# Antibody Fv variants against N-acetylglutamate synthase

Target, N-acetylglutamate synthase (residues written without a prefix): MNYNNKKFKPVQNSENGETTEETIFEYKQIDNILTSEYKGGQIIKGHLIGLVDENGNIEMRYHQVNEKGQLMTGICYSKPEILENEKIRLHERWEWTSGDMSSGNSILEEL

Starting Fv (H: for heavy and L: for light, each numbered sequentially): VH: QVQLQQSGPRLVRPSQTLSLTCAISGDSVTNDEYAWSWIRQSPSRGLEWLGRTLYYGPWWNDYAVSVKSRITVNPDTSRNQFTLQLNSVTPEDTALYYCAREPATKPKNKEYKVYWGQGTLVTVSS VL: QSALTQPASVSGSPGQSITISCTGTSSDVRLIVRLSWYQQHPDKAPKVLLYEATKRPSGVSSRFSGSKSGNTASLTISGLQAEDQADYHCSSLLTIIITVFGGGTKLTVL

The two are predicted to dock like this:
């Protein structure tokens, strides 16, 4: 699976997350390396880098500056679901590696 | 009342596949508040978590690095059970194997309980 | 080798308080925040005593308490009783997808 130039928006996130429906992720992918720059919700500027496996699963590291000026970092595991309209839904299990080090879940859908 | 009942062979030859089954009563393997794990115990290595399966949107499988190349944990929704397959076993895989129901990362209630099967002693020997 | 280190054994006399430590790697305090303690009697499955380092599930005696400091979690058993003689295990999430156990501690009640 290749995510290059695909755009995603969060449709659900745990209360301790910082994304909203306004946070748009445009993924870039070369070989199995995935990147994105993003903003919106509580996020002033964010960046992630990840590895895509042969089933389209993604392991990501992210860092972002939130609206309070704090630098937040985390790990995210993303799993694709192909919808009936052939668009992708991403199911995510994530954890903060900064702050209170809590964890959460999110769902992203392809635009 | 949740109960986990294990079944499977107690003797497996080296290089074969160890297969165990955990039958669930009082809950569903699709309950997204919980994950379904295999843990083993030996005198030399103590308790060792092997892996889990959980239903969160799709099915997820989480595996310990030490066994990731050899392990499969499969849910069976029609029989309400989950299985362990461990390939290419050696005598070092001799252990007491437990299945367990553990809370998912974000349980919806405050009660934290881990339910264990009765344990199955598996010997790997020729 | 485990990411969680426990002493191999501890001992105490009835009525005393004892403490069992569980120490993670110095750079990863997530192991301590998400740490559980288990009690295991011979020939029995482990039983949860504490979760999230300090929280006690319903039905667990208040004689069992947890604390954390830096990269170490501690289980304290007050008013030690003969039936407390057991193995004690700490467990945590190395990541949200990987569970680890400490090596276990044998508690002997003298």
């Amino acid at each position: 699976m290749n995510y290059n130039n695909k755009k995603f928006k969060p449709v659900q996130n745990s209360e301790n997350g910082e994304t909203t429906e306004e946070t748009i992720f445009e993924y870039k992918q070369i070989d199995n390396i995935l990147t994105s720059e993003y903003k919106g919700g509580q996020i002033i500027k964010g960046h992630l880098i990840g590895l895509v496996d042969e089933n389209g699963n993604i392991e990501m590291r992210y860092h972002q500056v939130n609206e309070k000026g704090q630098l937040m970092t985390g790990i995210c595991y993303s799993k694709p679901e192909i919808l009936e309209n052939e668009k992708i839904r991403l199911h995510e299990r994530w954890e903060w590696t900064s702050g209170d080090m809590s964890s959460g879940n999110s769902i992203l859908e392809e635009l | 009342q949740v109960q986990l009942q294990q079944s499977g062979p107690r003797l497996v030859r080296p290089s074969q596949t160890l297969s165990l089954t955990c039958a669930i009563s009082g809950d569903s393997v699709t309950n997204d508040e919980y994950a379904w794990s295999w843990i083993r115990q030996s005198p030399s290595r103590g308790l060792e978590w092997l892996g889990r399966t959980l239903y969160y949107g799709p099915w997820w499988n989480d595996y310990a690095v030490s066994v990731k190349s050899r392990i499969t944990v499969n849910p069976d929704t029609s029989r309400n059970q989950f299985t362990l397959q461990l390939n290419s076993v050696t005598p070092e895989d001799t252990a007491l194997y437990y299945c367990a129901r553990e809370p998912a990362t974000k349980p919806k209630n405050k009660e934290y309980k881990v339910y264990w099967g009765q344990g199955t002693l598996v010997t790997v020997s020729s | 080798q485990s990411a969680l280190t426990q002493p191999a054994s501890v001992s105490g006399s009835p009525g005393q308080s004892i403490t069992i430590s569980c120490t993670g790697t110095s750079s990863d305090v997530r192991l301590i925040v998400r740490l559980s303690w288990y009690q295991q009697h011979p020939d029995k499955a482990p039983k949860v005593l504490l979760y999230e380092a300090t929280k006690r599930p319903s039905g667990v005696s208040s004689r069992f308490s947890g604390s954390k400091s830096g990269n170490t979690a501690s289980l304290t058993i007050s008013g030690l009783q003969a039936e407390d003689q057991a193995d004690y295990h700490c467990s945590s999430l190395l990541t949200i997808i990987i569970t680890v156990f400490g090596g276990g501690t044998k508690l002997t009640v003298l």

All structures and binding effects here are model predictions, and experiments might show something different.

## L:I96->P and L:I97->V

What happens when proline and valine replace neighboring isoleucines in CDR-L3?

The candidate ranks far worse than the start, which remains the running best. L:I96 normally lies against Y77, R93, W94 and E95 and makes a backbone hydrogen bond to E95, while L:I97 rests on Y77. The variant cannot be placed reliably. Proline's missing backbone NH may matter, but the two mutations are not separated.

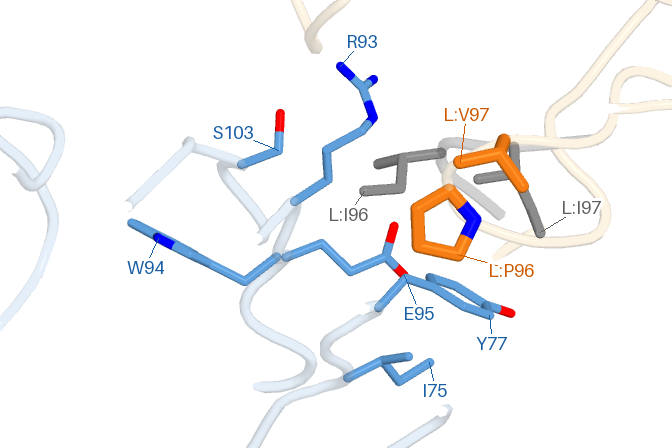
L:I96->P and L:I97->V near Y77, R93, W94 and E95, with old side chains gray, new ones orange and target residues blue. Each close-up shows one of several predicted models, with close polar atoms joined by dashes; only those that persist from model to model count as bonds in the text.

## H:W60->D and L:R30->L

How does aspartate in CDR-H2 fare alongside leucine in CDR-L1?

The pair underperforms heavily in silico. It gives up a broad ring covering Y77, S78, K79, H91 and R93, plus an arginine that forms a salt bridge with E95 and leans on M101. Either loss could explain why no dependable binding geometry emerges.

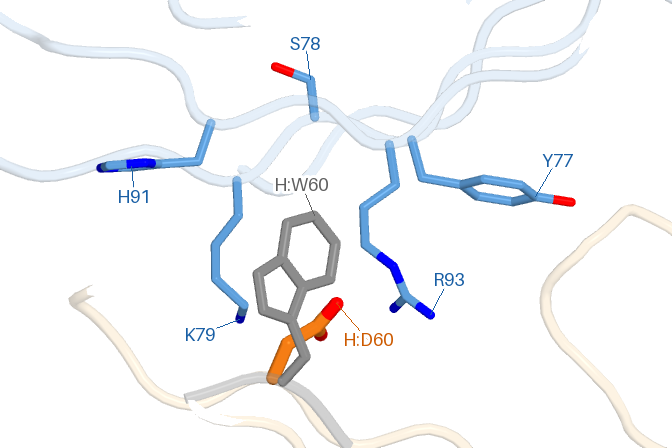
H:W60->D laid onto the earlier design's pose, near Y77, K79, H91 and R93.

## H:W60->E and H:K106->S

What if that tryptophan becomes glutamate while a CDR-H3 lysine becomes serine?

The predicted effect is strongly negative, and the new contacts are uncertain. H:K106 only grazes S14 and S103, whereas H:W60 covers a wide patch. An acid might seem suited to K79 and R93, but it cannot supply an aromatic ring's flat surface.

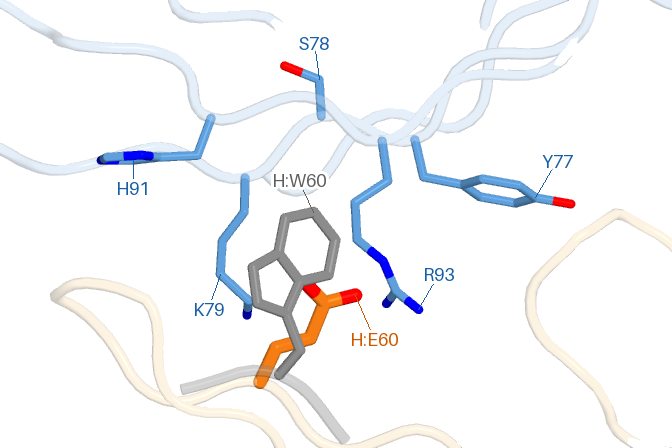
H:W60->E laid onto the earlier design's pose, near Y77, K79, H91 and R93.

## H:K106->S

What does the serine do alone?

It ranks about level with the running best and is not kept. Its hydrogen bond to N105 replaces the lysine's glancing contacts. This points to H:W60->E as the damaging half of the previous pair.

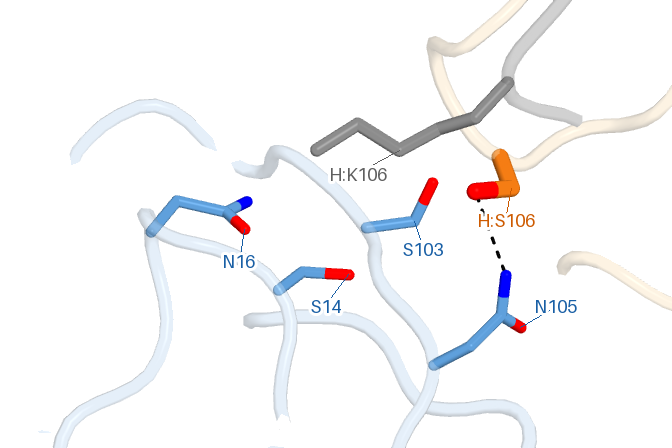
H:K106->S near S14, S103 and N105.

## H:G57->A and L:I96->N

How do alanine in CDR-H2 and asparagine in CDR-L3 perform together?

This candidate is predicted to bind much worse, with no settled placement. H:G57 only brushes H91, but L:I96 is closely packed. A polar amide may suit that site poorly, and losing glycine's flexibility could also contribute.

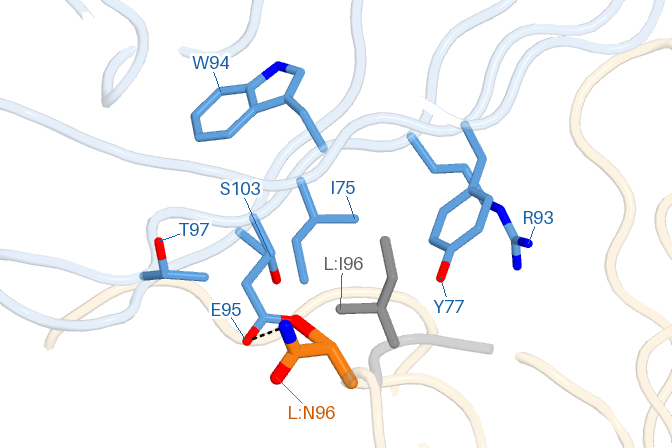
L:I96->N near Y77, R93, W94 and E95.

## H:L54->Y

What follows from exchanging this CDR-H2 leucine for tyrosine?

The design ranks far worse. Leucine sits against R93, and tyrosine keeps that contact while adding a hydrogen bond to it. The contacts do not explain the drop.

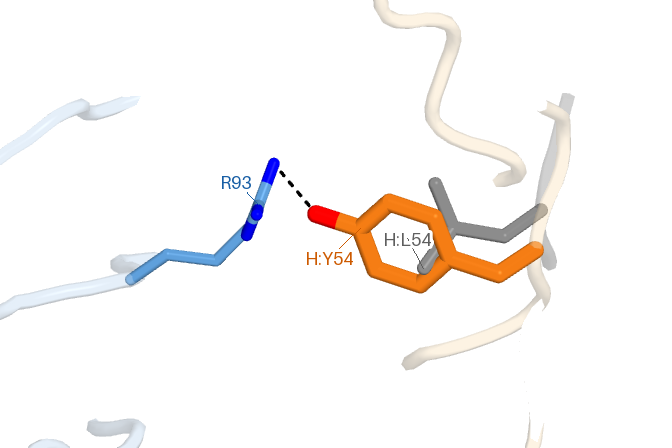
H:L54->Y beside R93.

## H:P58->Q and L:I96->T

Where does a candidate with glutamine in CDR-H2 and threonine in CDR-L3 rank?

It ranks much worse than the running best. The original proline lies against K79 and H91, so both mutations put polar groups where nonpolar side chains were packed. Without a trustworthy modelled complex, the new contacts are unknown.

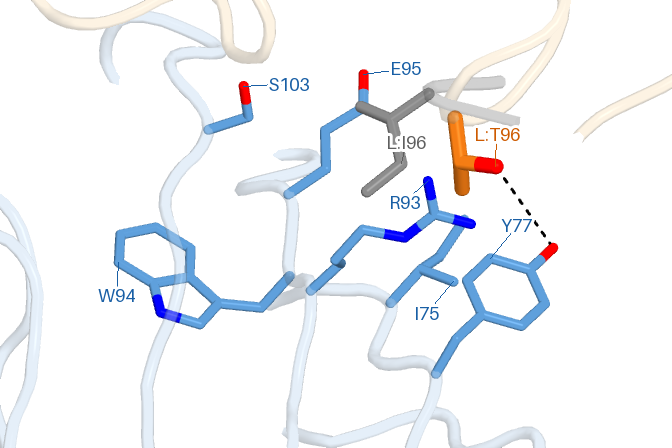
L:I96->T, from the paired mutations, near Y77, R93, W94 and E95.

## L:I96->T

What does threonine do with H:P58 left in place?

The predicted effect is again strongly negative, and the placement stays unresolved. Threonine is branched like isoleucine but smaller and polar, suggesting that the patch around Y77 and W94 needs nonpolar bulk. This mutation suffices for a large drop, leaving the effect of H:P58->Q unknown.

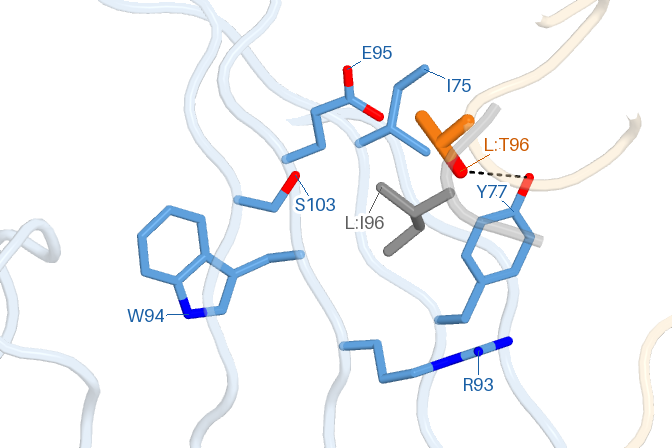
L:I96->T alone, near Y77, R93, W94 and E95.

## L:R30->Q

How does a neutral amide compare with this CDR-L1 arginine?

It underperforms by a wide margin in silico. Glutamine touches T97 and M101, but the salt bridge to E95 is gone. L:V29 also loses contact with M101, while H:Y56 gains contact with R93. The lost charge pair is a likely cause.

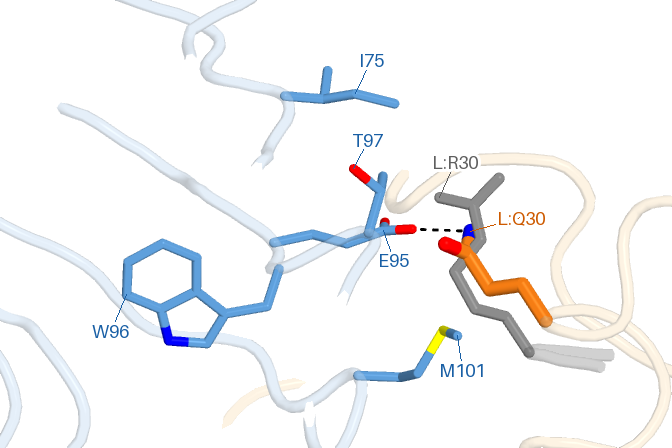
L:R30->Q near E95, T97 and M101.

## L:I97->R

What is the effect of arginine at this CDR-L3 position?

The candidate ranks better and becomes the running best. Like isoleucine, arginine rests on Y77, though it also brings a positive charge close to R93. A favorable interaction between its charged group and the aromatic ring may outweigh that repulsion, but the contacts alone do not establish this.

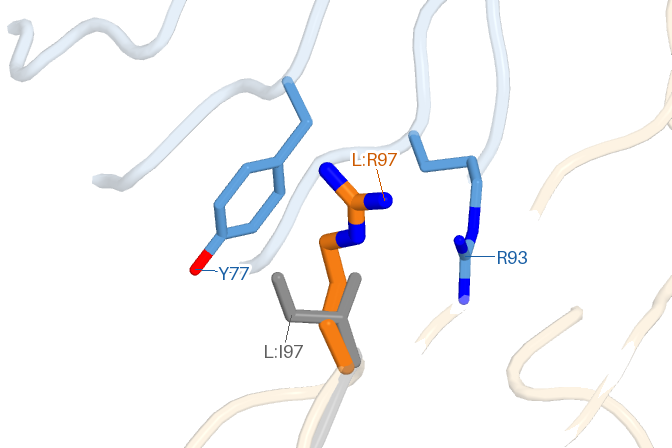
L:I97->R beside Y77 and R93.

## H:Y56->T and H:K106->S

With L:R97 in place, what do two small hydroxyl side chains in the heavy chain do?

Their predicted effect is positive, and both join the running best. H:Y56 packed against N105, whereas threonine only skims H91 and N105. At H:106, a lysine grazing N105 gives way to a serine that nestles against S102 and hydrogen-bonds with S103 through backbone and side chain.

Elsewhere, H:T105 meets G104 and L:I96 gains a backbone hydrogen bond to R93. The smaller residues may let the loops settle closer. Serine alone was neutral on the starting design, but neither mutation is isolated on this one.

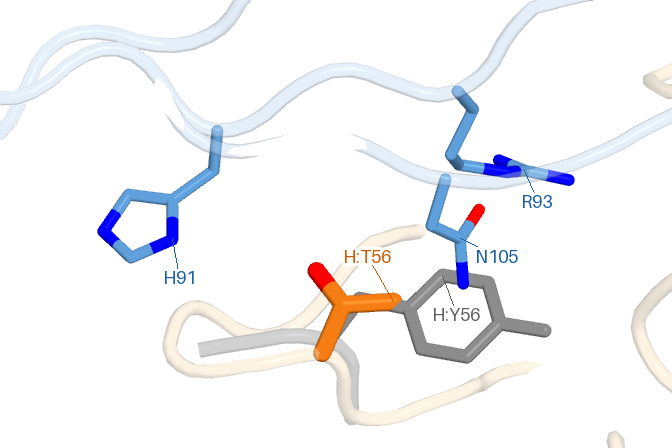
H:Y56->T near H91, R93 and N105.

## H:S106->N

What happens when that serine becomes asparagine?

The ranking is essentially unchanged, and serine stays. Asparagine makes only faint contact with S103, losing the hydrogen bonds and the S102 packing, and H:T105 leaves G104. Those contacts therefore seem to contribute little.

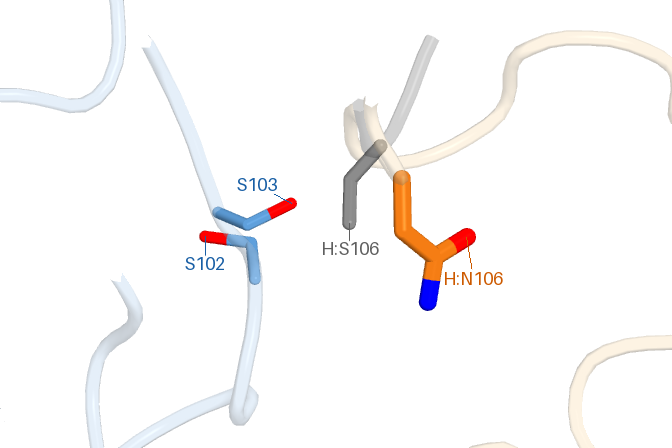
H:S106->N beside S102 and S103.

## H:G57->H and L:V33->L

How do larger residues in CDR-H2 and CDR-L1 fare?

The candidate is predicted to bind far worse. Histidine presses against H91, which glycine hardly reached, and leucine keeps valine's contact with M101. The contacts offer no clear explanation, though either substitution might strain its loop.

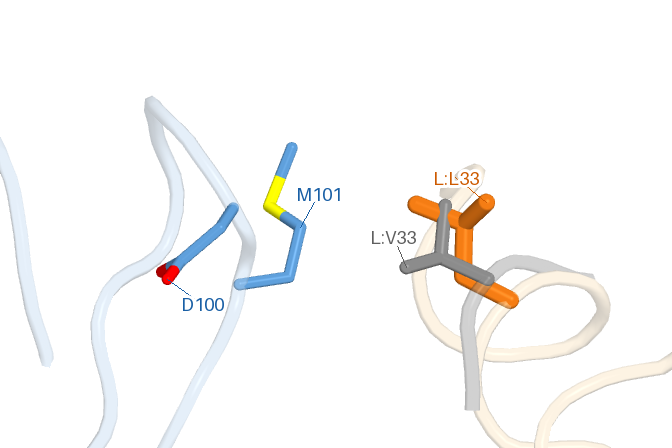
L:V33->L beside D100 and M101.

## H:G57->L and H:S106->N

What comes of pairing leucine at H:57 with asparagine at H:106?

This pair ranks much worse. Leucine makes a backbone hydrogen bond to H91, and H:W59 gains one to K79. Of serine's contacts, asparagine retains only the backbone bond to S103. Since H:S106->N alone was neutral, H:G57->L is the likely cause, perhaps because the loop needs a backbone shape that favors glycine.

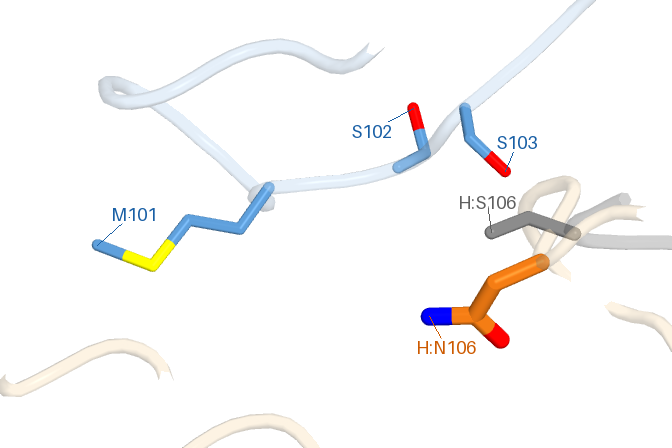
H:S106->N near M101, S102 and S103.

## H:L54->W and H:T105->S

How does the design respond to tryptophan in CDR-H2 and serine in CDR-H3?

It underperforms the running best in silico. Tryptophan keeps leucine's R93 contact and also reaches N105, while serine trades threonine's packing on G104 for a light touch on S103. Either an ill-fitting ring or the lost packing could be responsible.

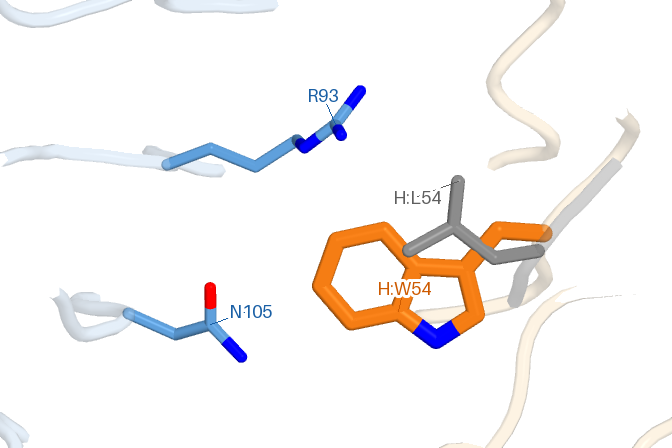
H:L54->W beside R93 and N105.

## H:L54->F and L:V33->N

What about phenylalanine at H:54 with asparagine at L:33?

The predicted effect is large and negative. The positions still touch R93 and M101 respectively, so the contacts leave the result unexplained. An amide may suit methionine poorly, and every candidate with an aromatic H:54 has ranked worse, but neither mutation is isolated here.

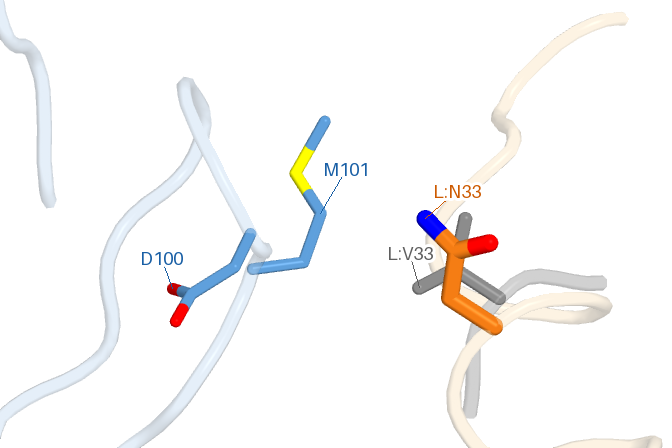
L:V33->N beside D100 and M101.

## H:D32->K and H:P58->I

What results from reversing a CDR-H1 charge and replacing the CDR-H2 proline with isoleucine?

The candidate outperforms the running best in silico and takes its place. Isoleucine keeps proline's contacts with K79 and H91 and extends to E81. Nearby, H:T56 gains a hydrogen bond to H91, H:W59 makes a backbone hydrogen bond to K79, and H:W60 regains packing against H91.

Neither residue at H:32 touches the target consistently. The new contacts suggest a better-seated CDR-H2, but a longer-range charge effect is possible, so the credit belongs to the pair.

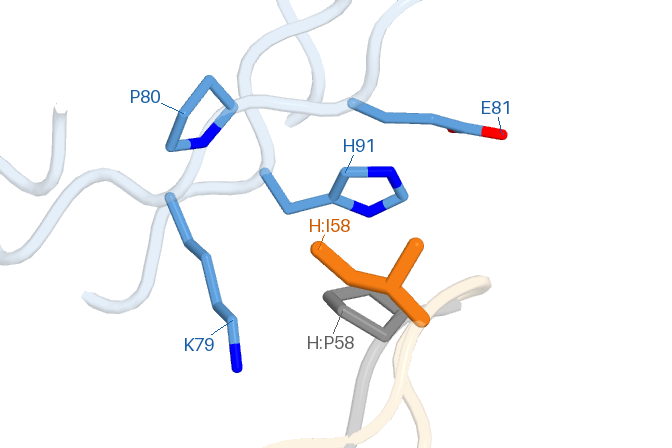
H:P58->I near K79, E81 and H91.

## The overall best design

The best design carries H:D32->K, H:Y56->T, H:P58->I, H:K106->S and L:I97->R. It ranks far better than the start, and its interface is predicted with confidence.

Its sequence: VH: QVQLQQSGPRLVRPSQTLSLTCAISGDSVTNKEYAWSWIRQSPSRGLEWLGRTLYTGIWWNDYAVSVKSRITVNPDTSRNQFTLQLNSVTPEDTALYYCAREPATSPKNKEYKVYWGQGTLVTVSS VL: QSALTQPASVSGSPGQSITISCTGTSSDVRLIVRLSWYQQHPDKAPKVLLYEATKRPSGVSSRFSGSKSGNTASLTISGLQAEDQADYHCSSLLTIRITVFGGGTKLTVL

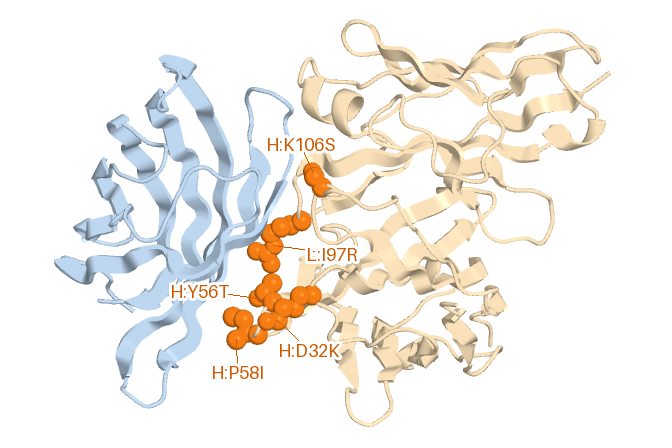
The whole final complex, with the target pale blue, the binder pale orange and side chains that differ from the start as orange spheres.

## What this target wants from a binder

The predictions favor substantial nonpolar side chains on the target's strands: tryptophan at H:60 across Y77, K79, H91 and R93, and isoleucine at L:96 against Y77 and R93 through E95. They also favor arginine at L:30 opposite E95. Salt bridges from L:R34 to E95 and from H:D62 to R93 appear in the model too, though neither position is varied.

Around this core, arginine is preferred to isoleucine at L:97 beside Y77. Threonine at H:56 and isoleucine at H:58 are each favored as part of a pair of mutations. H:106 is tolerant, and valine at L:33 remains the safest partner for M101.

The predictions argue against an acid at H:60, a small polar residue at L:96 and loss of the charge at L:30. Aromatic rings at H:54 and replacements for glycine at H:57 also look unfavorable, even when they add contacts, although much of that evidence comes from paired mutations.